Interviewer: How does the starting antibody Fv sit on its target, Orf85?

Target: MKVKLFEESASKYLEDAINDFLEKEGPLTIEKIKYQVTPWDMGDSGLAFSALMIYEKYDRDEMNYEFKDVIDE

Starting design: VH: QVQLVQSGAEVKKPGSSVKVSCKASGYTFSTFGISWVRQAPGQGLEWMGRIILHLGTTNYAQKFQGRVTITADKSTSTAYMELSSLRSEDTAVYYCARNKHPFEGRIVLGYWGQGTTVTVSS VL: QSVLTQPPSASGTPGQRVTISCSGSSSKIAKRGINWYQQLPGTAPKLLIYDDDERDRGVPDRFSGSKSGTSASLAISGLQSEDEADYYCAAYDYILEADVFGGGIKLTVL

Predicted starting complex, target first:
Amino acid sequence: MKVKLFEESASKYLEDAINDFLEKEGPLTIEKIKYQVTPWDMGDSGLAFSALMIYEKYDRDEMNYEFKDVIDE
Amino acid sequence: QVQLVQSGAEVKKPGSSVKVSCKASGYTFSTFGISWVRQAPGQGLEWMGRIILHLGTTNYAQKFQGRVTITADKSTSTAYMELSSLRSEDTAVYYCARNKHPFEGRIVLGYWGQGTTVTVSS
Amino acid sequence: QSVLTQPPSASGTPGQRVTISCSGSSSKIAKRGINWYQQLPGTAPKLLIYDDDERDRGVPDRFSGSKSGTSASLAISGLQSEDEADYYCAAYDYILEADVFGGGIKLTVL
């Protein structure tokens, strides 16, 4: 079980970040994505577009659900 | 007003390390990414890496992986870049630069420090 | 190595419109928003244009950015002697989680 946080200044850039991450990591299973848009004001103002992705990687996650079916040990 | 004030010029011998500071003011320090960019004499800009405190992330250019360490101290609003195993090719001006927007994972360098000259010579 | 390619120099005369180019791969960097930085002699770089065509605060509207295919351009209209500087394009690589600068272009005003 792994998590990845994404934050960007526009929804398009958040989408780009997520899609590029999925391409980079290869096969994975997404358990959940939480999406939030939060206004900020620090003299200037804008929106923070954030996502929390909870996922499992097949290559790594095969080892995670590989129970101790230890046949040679 | 946003300010990034860097530490003074340094002269170093090959094989040593240098640590440059970048004191930030005029904004909420932890929510903006800070990058380090260097420029060798007569050469172009070269991105070295960055830190974003509130995400707990650091990223380094592959060229510097293993030699550069970027840290920050929230209590003093200061970022640091340390470059080890110095060579004459590391002679450059080193800049810190803040992202234009807070809460932004992509890099757009909206504010720059004055630069710190590091000279590596024997 | 830079994945963003700029010619090493360009020149123009006062009042002229000049265009400074930046090219790269279509899929990873050039399509992700190009930023432009100006570096006056002896000074730190300054952000001019971000996200292909957005002017930073206080940048005169005679500076404009555009992008078509694998090429991005910075146009300077009404060229002035104080525009003599080095100009860098840059893009963020989401795969490497790294920023990439072009090699820079020296603009001379004749």

Designer: Every structure and outcome here is predicted by a model, not measured. With each chain numbered sequentially, heavy-chain CDR-H3 lies against target residues Glu7 to Ser9 and packs against Trp40, Met42 and Ala48. The light chain meets the target's helix from Tyr13 to Lys24.

Interviewer: What happens with heavy-chain Arg106→Phe and light-chain Glu97→Asn?

Designer: Arg106 touches target Glu8 and Tyr13, while Glu97 pairs with target Lys4. By the model, this design is far less likely to bind. No reliable pose emerges, though losing charges that complement the target may hurt.

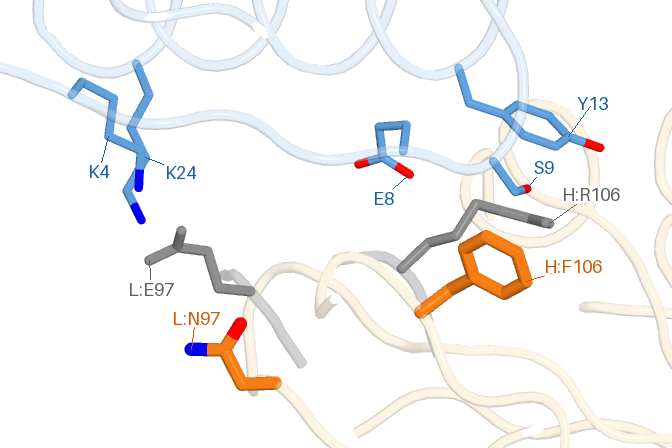
Heavy-chain Arg106→Phe and light-chain Glu97→Asn near target Lys4, Glu8 and Tyr13, with old side chains gray, new ones orange and target residues blue. These views use one predicted model apiece and draw its polar contacts as dashes; the discussion ignores those that don't recur across predictions.

Interviewer: And heavy-chain Gly105→Glu with light-chain Ile95→Arg?

Designer: Gly105's backbone hydrogen-bonds to target Glu7 and Glu8; Ile95 rests on target Asp20 and Lys24. Predicted binding is about as likely as before, so the starting design remains the parent. Arg95 gains a salt bridge to target Glu23, perhaps offset by Glu105 nearing negative target Glu8 and light-chain Arg32 losing its bridge to target Asp16.

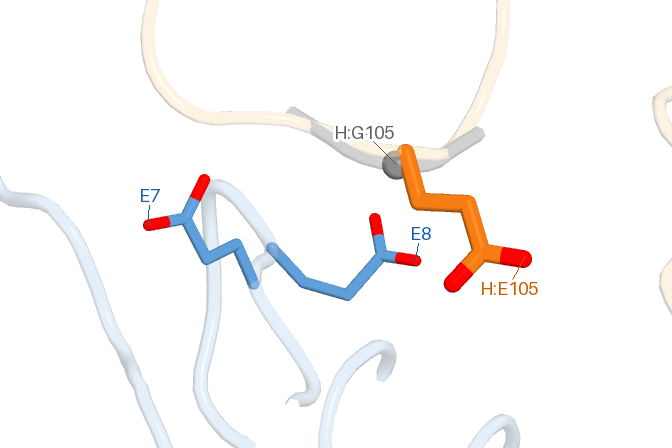
Heavy-chain Gly105→Glu beside target Glu7 and Glu8.

Interviewer: What about heavy-chain Pro102→Tyr and Arg106→Tyr?

Designer: Pro102 lies against target Trp40 and Met42, Arg106 against Glu8 and Tyr13. The model finds binding less likely. The pose is uncertain, but either ring may fit poorly.

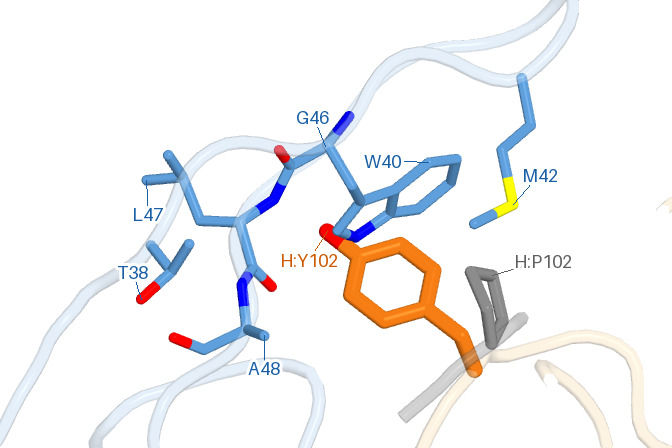
Heavy-chain Pro102→Tyr, overlaid on the parent's pose, near target Trp40 and Met42.

Interviewer: Light-chain Arg32→Met with Tyr94→Glu?

Designer: Arg32 forms salt bridges with target Asp16 and Asp20; Tyr94 touches both and Ala17. Binding becomes far less likely, by the model. There is no dependable pose, but removing a positive charge and adding a negative one plausibly clashes with this acidic patch.

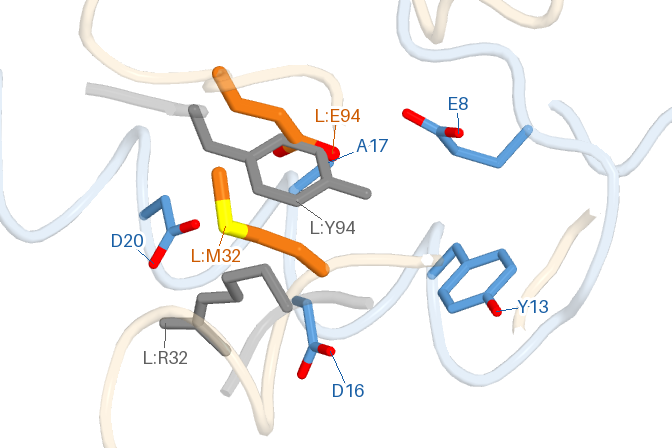
Light-chain Tyr94→Glu and Arg32→Met near target Asp16, Ala17 and Asp20.

Interviewer: How about heavy-chain Thr28→Val and light-chain Ile95→Lys?

Designer: Thr28 touches target Met42, and Ile95 target Asp20 and Lys24. The design is predicted less likely to bind, with no trustworthy contacts to explain why.

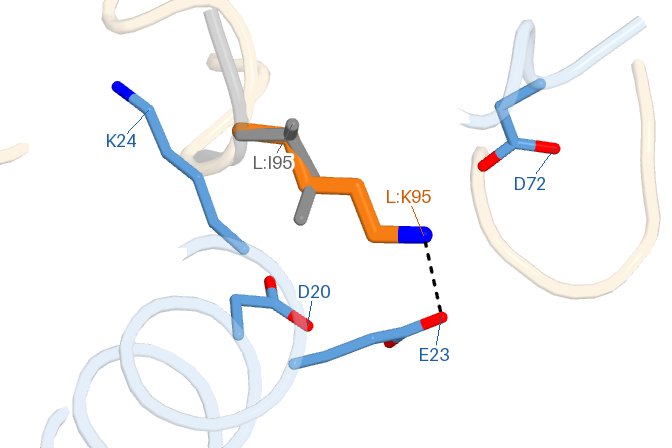
Light-chain Ile95→Lys near target Asp20, Glu23 and Lys24.

Interviewer: Heavy-chain Phe32→Glu with light-chain Tyr94→Arg?

Designer: Phe32 leans on target Met42, and Tyr94 on the target helix. The model makes this design far less likely to bind and cannot place it confidently. Losing either ring's packing could be responsible.

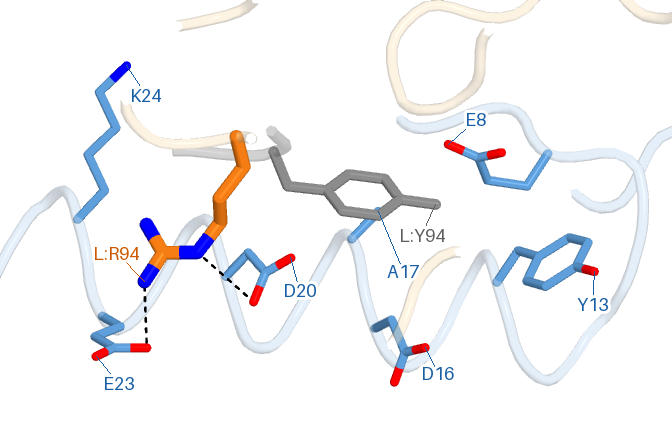
Light-chain Tyr94→Arg near target Asp16, Ala17 and Asp20.

Interviewer: What do heavy-chain Pro102→Phe and Glu104→Ser do?

Designer: Pro102 contacts target Trp40 and Met42; Glu104 hydrogen-bonds to target Ser9, close to like-charged Glu8. Modelled binding is less likely. The pose is unresolved, but any relief of repulsion may be outweighed by losing proline's shape or the hydrogen bond.

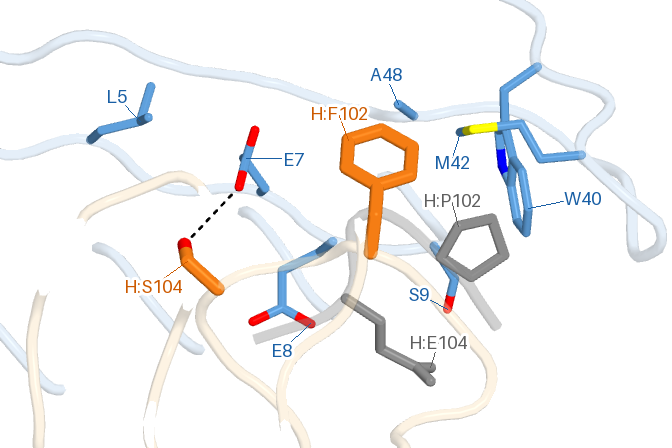
Heavy-chain Pro102→Phe and Glu104→Ser near target Glu8, Ser9, Trp40 and Met42.

Interviewer: And heavy-chain Gly105→Gln with light-chain Arg32→Tyr?

Designer: Gly105 bonds through its backbone to target Glu7 and Glu8; Arg32 pairs with target Asp16 and Asp20. This design is more likely to bind, by the model, and becomes the parent. Gln105 keeps the backbone bond to target Glu7, adds another hydrogen bond there, and packs against Phe6 and Glu7. Tyr32 lies on target Tyr13 and Asp16, hydrogen-bonding to Asp20 and the backbone of Asp16 and Ala17. Heavy-chain Arg106 also gains a salt bridge to target Glu8 and a hydrogen bond to Ser9. Packing combined with hydrogen bonding probably helps, though neither replacement is isolated.

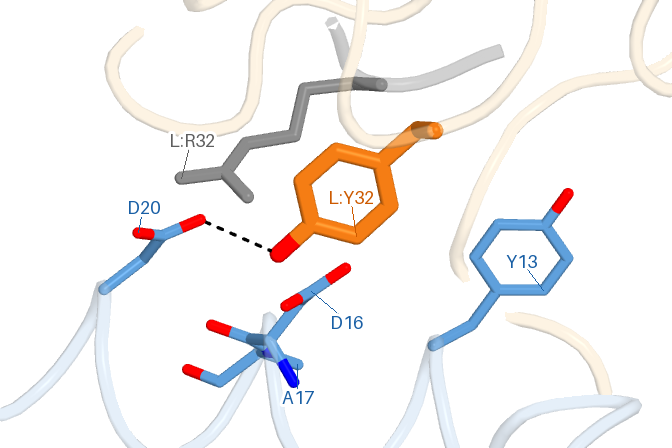
Light-chain Arg32→Tyr near target Tyr13, Asp16, Ala17 and Asp20.

Interviewer: From that parent, heavy-chain Arg106→Tyr and light-chain Tyr94→Ala?

Designer: Arg106 now engages target Glu8, Ser9 and Tyr13, while Tyr94 touches target Asp20. Binding is predicted to be far less likely. No pose is reliable, but tyrosine cannot form the salt bridge, and alanine offers little packing surface.

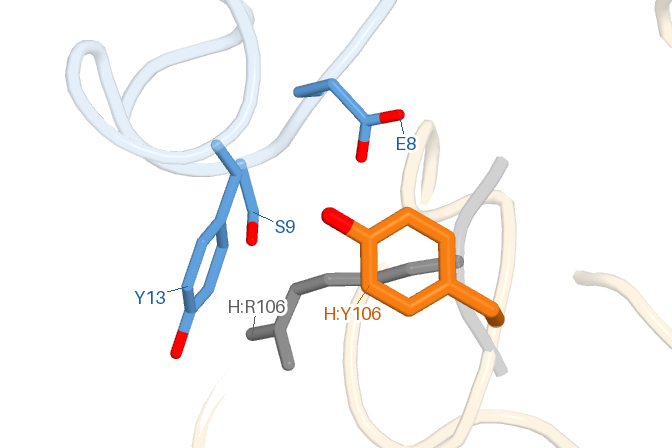
Heavy-chain Arg106→Tyr near target Glu8, Ser9 and Tyr13.

Interviewer: Heavy-chain Leu55→Tyr with Pro102→Phe?

Designer: Leu55 only grazes target Leu5 and Glu7; Pro102 sits against target Trp40 and Met42. The model rates binding far less likely, with no settled pose. Every design with an aromatic at heavy-chain 102 has fallen back, suggesting compact proline fits better, although each carries a second replacement.

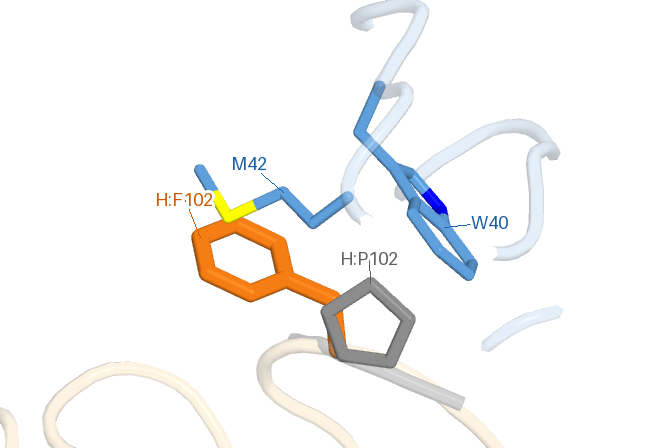
Heavy-chain Pro102→Phe beside target Trp40 and Met42.

Interviewer: What about light-chain Ala30→Gly and Ile95→His?

Designer: Ala30 has no consistent target contact, and Ile95 now makes a backbone hydrogen bond to target Lys24. By the model, binding is more likely, so both replacements carry forward. His95 keeps that bond and adds packing against Lys24, Gly30 still makes no stable contact, and heavy-chain His54 settles against target Glu7. The extra packing may help, as may glycine's flexibility.

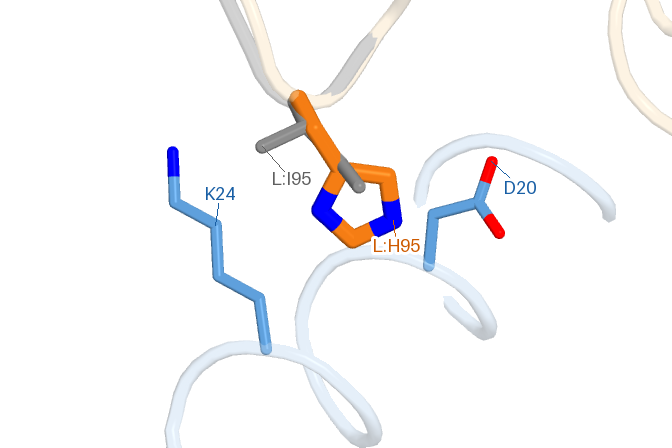
Light-chain Ile95→His near target Asp20 and Lys24.

Interviewer: Heavy-chain Phe103→Asp with light-chain Gly33→Ser?

Designer: Phe103 nestles among target Glu7, Trp40, Met42 and Ala48; Gly33 just brushes target Tyr13. This design is far less likely to bind, by the model. The pose shifts, Asp103 sits by target Ser9 and like-charged Glu8, and Ser33 has no lasting contact. A carboxylate probably cannot substitute for the ring in that largely hydrophobic patch.

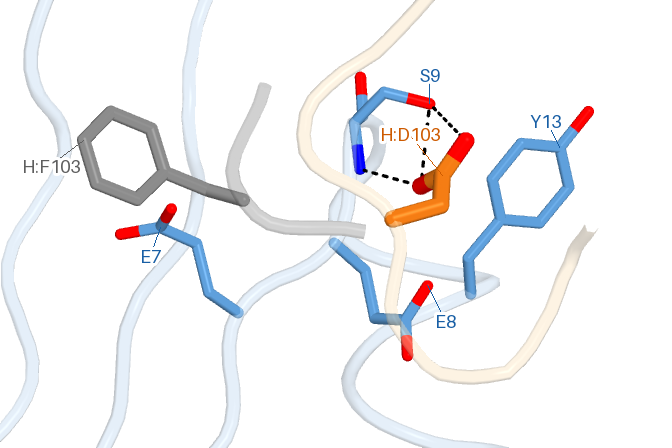
Heavy-chain Phe103→Asp near target Glu7, Glu8 and Ser9, with the parent overlaid on the new pose.

Interviewer: And heavy-chain Gln105→Ser with light-chain Tyr32→Arg?

Designer: Gln105 contacts target Phe6 and Glu7; Tyr32 contacts target Tyr13, Asp16, Ala17 and Asp20. The model judges binding far less likely. Ser105 keeps only the backbone pairing. Arg32 forms salt bridges with target Glu8 and Asp20, while heavy-chain Arg106 loses its own to Glu8. The arginines may compete, and the new bridges apparently do not repay the lost contacts.

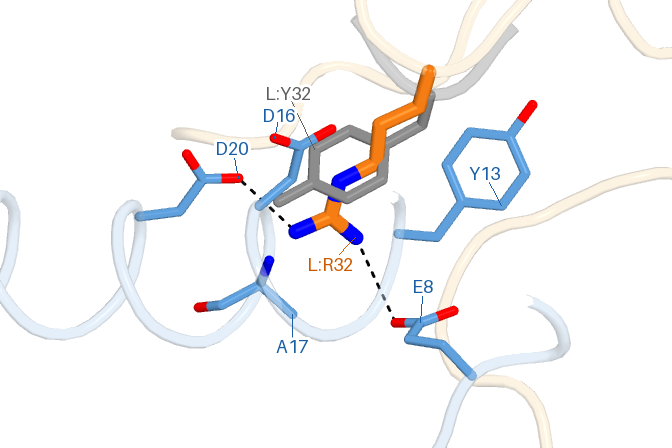
Light-chain Tyr32→Arg near target Glu8, Tyr13 and Asp20.

Interviewer: How about heavy-chain Phe103→Leu and Arg106→Gly?

Designer: Phe103 covers the patch around target Trp40; Arg106 holds target Glu8, Ser9 and Tyr13. Predicted binding is far less likely. Leu103 reaches only target Ala48, and Gly106 scarcely meets Glu8. Both seem too small, and a new salt bridge from heavy-chain Lys100 to target Asp44 does not compensate.

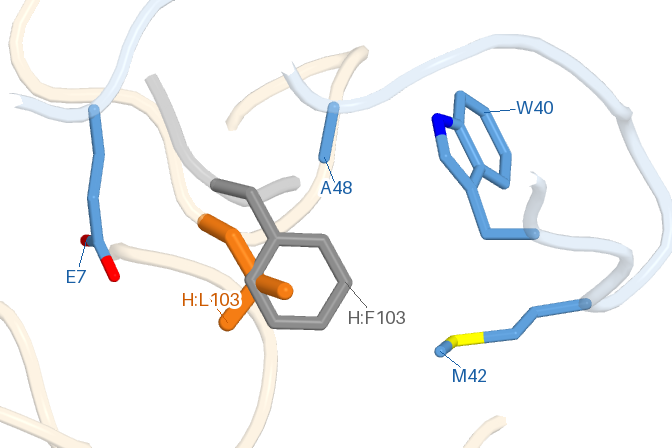
Heavy-chain Phe103→Leu near target Glu7, Trp40, Met42 and Ala48.

Interviewer: What does light-chain Asp99→Leu do alone?

Designer: Asp99 makes no persistent target contact. The design is more likely to bind, by the model, and becomes the parent. Leu99 makes none either, but light-chain Asp51 gains a hydrogen bond to target Tyr13. The effect is presumably indirect; the contacts do not show how.

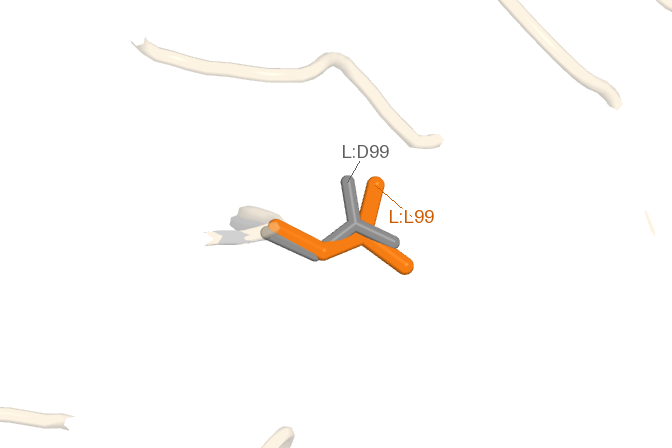
Light-chain Asp99→Leu, with no target residue near enough to draw.

Interviewer: And heavy-chain Phe32→Tyr with Gln105→Ser?

Designer: Phe32 touches target Met42, and Gln105 target Phe6 and Glu7. The model finds this design less likely to bind, so the parent stays. Tyr32 retains the Met42 contact, and Ser105 hydrogen-bonds to the target strand without packing on it. Heavy-chain His101 and Phe103 lose packing on target Trp40 and Met42 respectively, and heavy-chain Arg106 loses its salt bridge. Glutamine may brace the loop, though neither serine design isolates that.

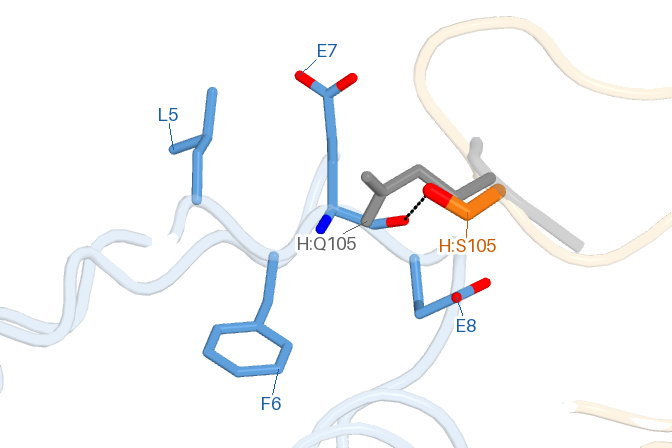
Heavy-chain Gln105→Ser near target Phe6, Glu7 and Glu8.

Interviewer: Which design comes out best?

Designer: The one with heavy-chain Gly105→Gln and light-chain Ala30→Gly, Arg32→Tyr, Ile95→His and Asp99→Leu. By the model, it is far more likely to bind than the start, and its interface is confidently predicted.

Its sequence: VH: QVQLVQSGAEVKKPGSSVKVSCKASGYTFSTFGISWVRQAPGQGLEWMGRIILHLGTTNYAQKFQGRVTITADKSTSTAYMELSSLRSEDTAVYYCARNKHPFEQRIVLGYWGQGTTVTVSS VL: QSVLTQPPSASGTPGQRVTISCSGSSSKIGKYGINWYQQLPGTAPKLLIYDDDERDRGVPDRFSGSKSGTSASLAISGLQSEDEADYYCAAYDYHLEALVFGGGIKLTVL

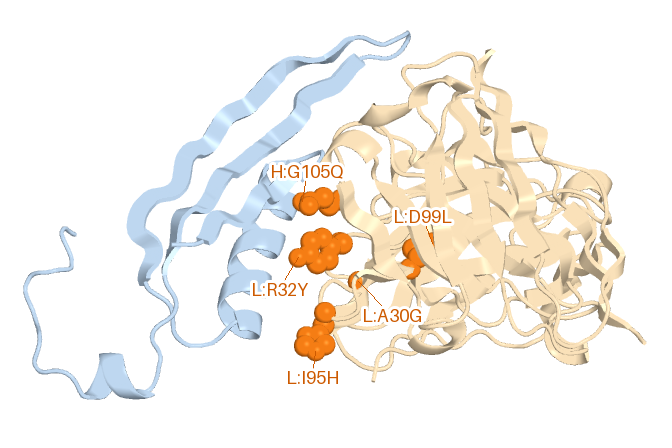
The whole final complex, with the target pale blue, the binder pale orange and side chains that differ from the start as orange spheres.

Interviewer: So what does Orf85 want from a binder?

Designer: In the heavy chain, the predictions favor compact Pro102 and aromatic Phe103 against target Trp40 and Met42, long, neutral Gln105 along the target's Phe6–Glu7 strand, and positive Arg106 at target Glu8. In the light chain, they favor polar rings on the target helix, namely Tyr32, Tyr94 and His95, plus leucine over aspartate at 99, outside the direct interface.

They disfavor aromatics at heavy-chain 102 or 106, smaller side chains at heavy-chain 103 or 105, and removing light-chain Tyr94. New salt bridges do not reliably make up for lost packing and hydrogen bonds. Since most replacements come in pairs, these single-position preferences largely remain inferences.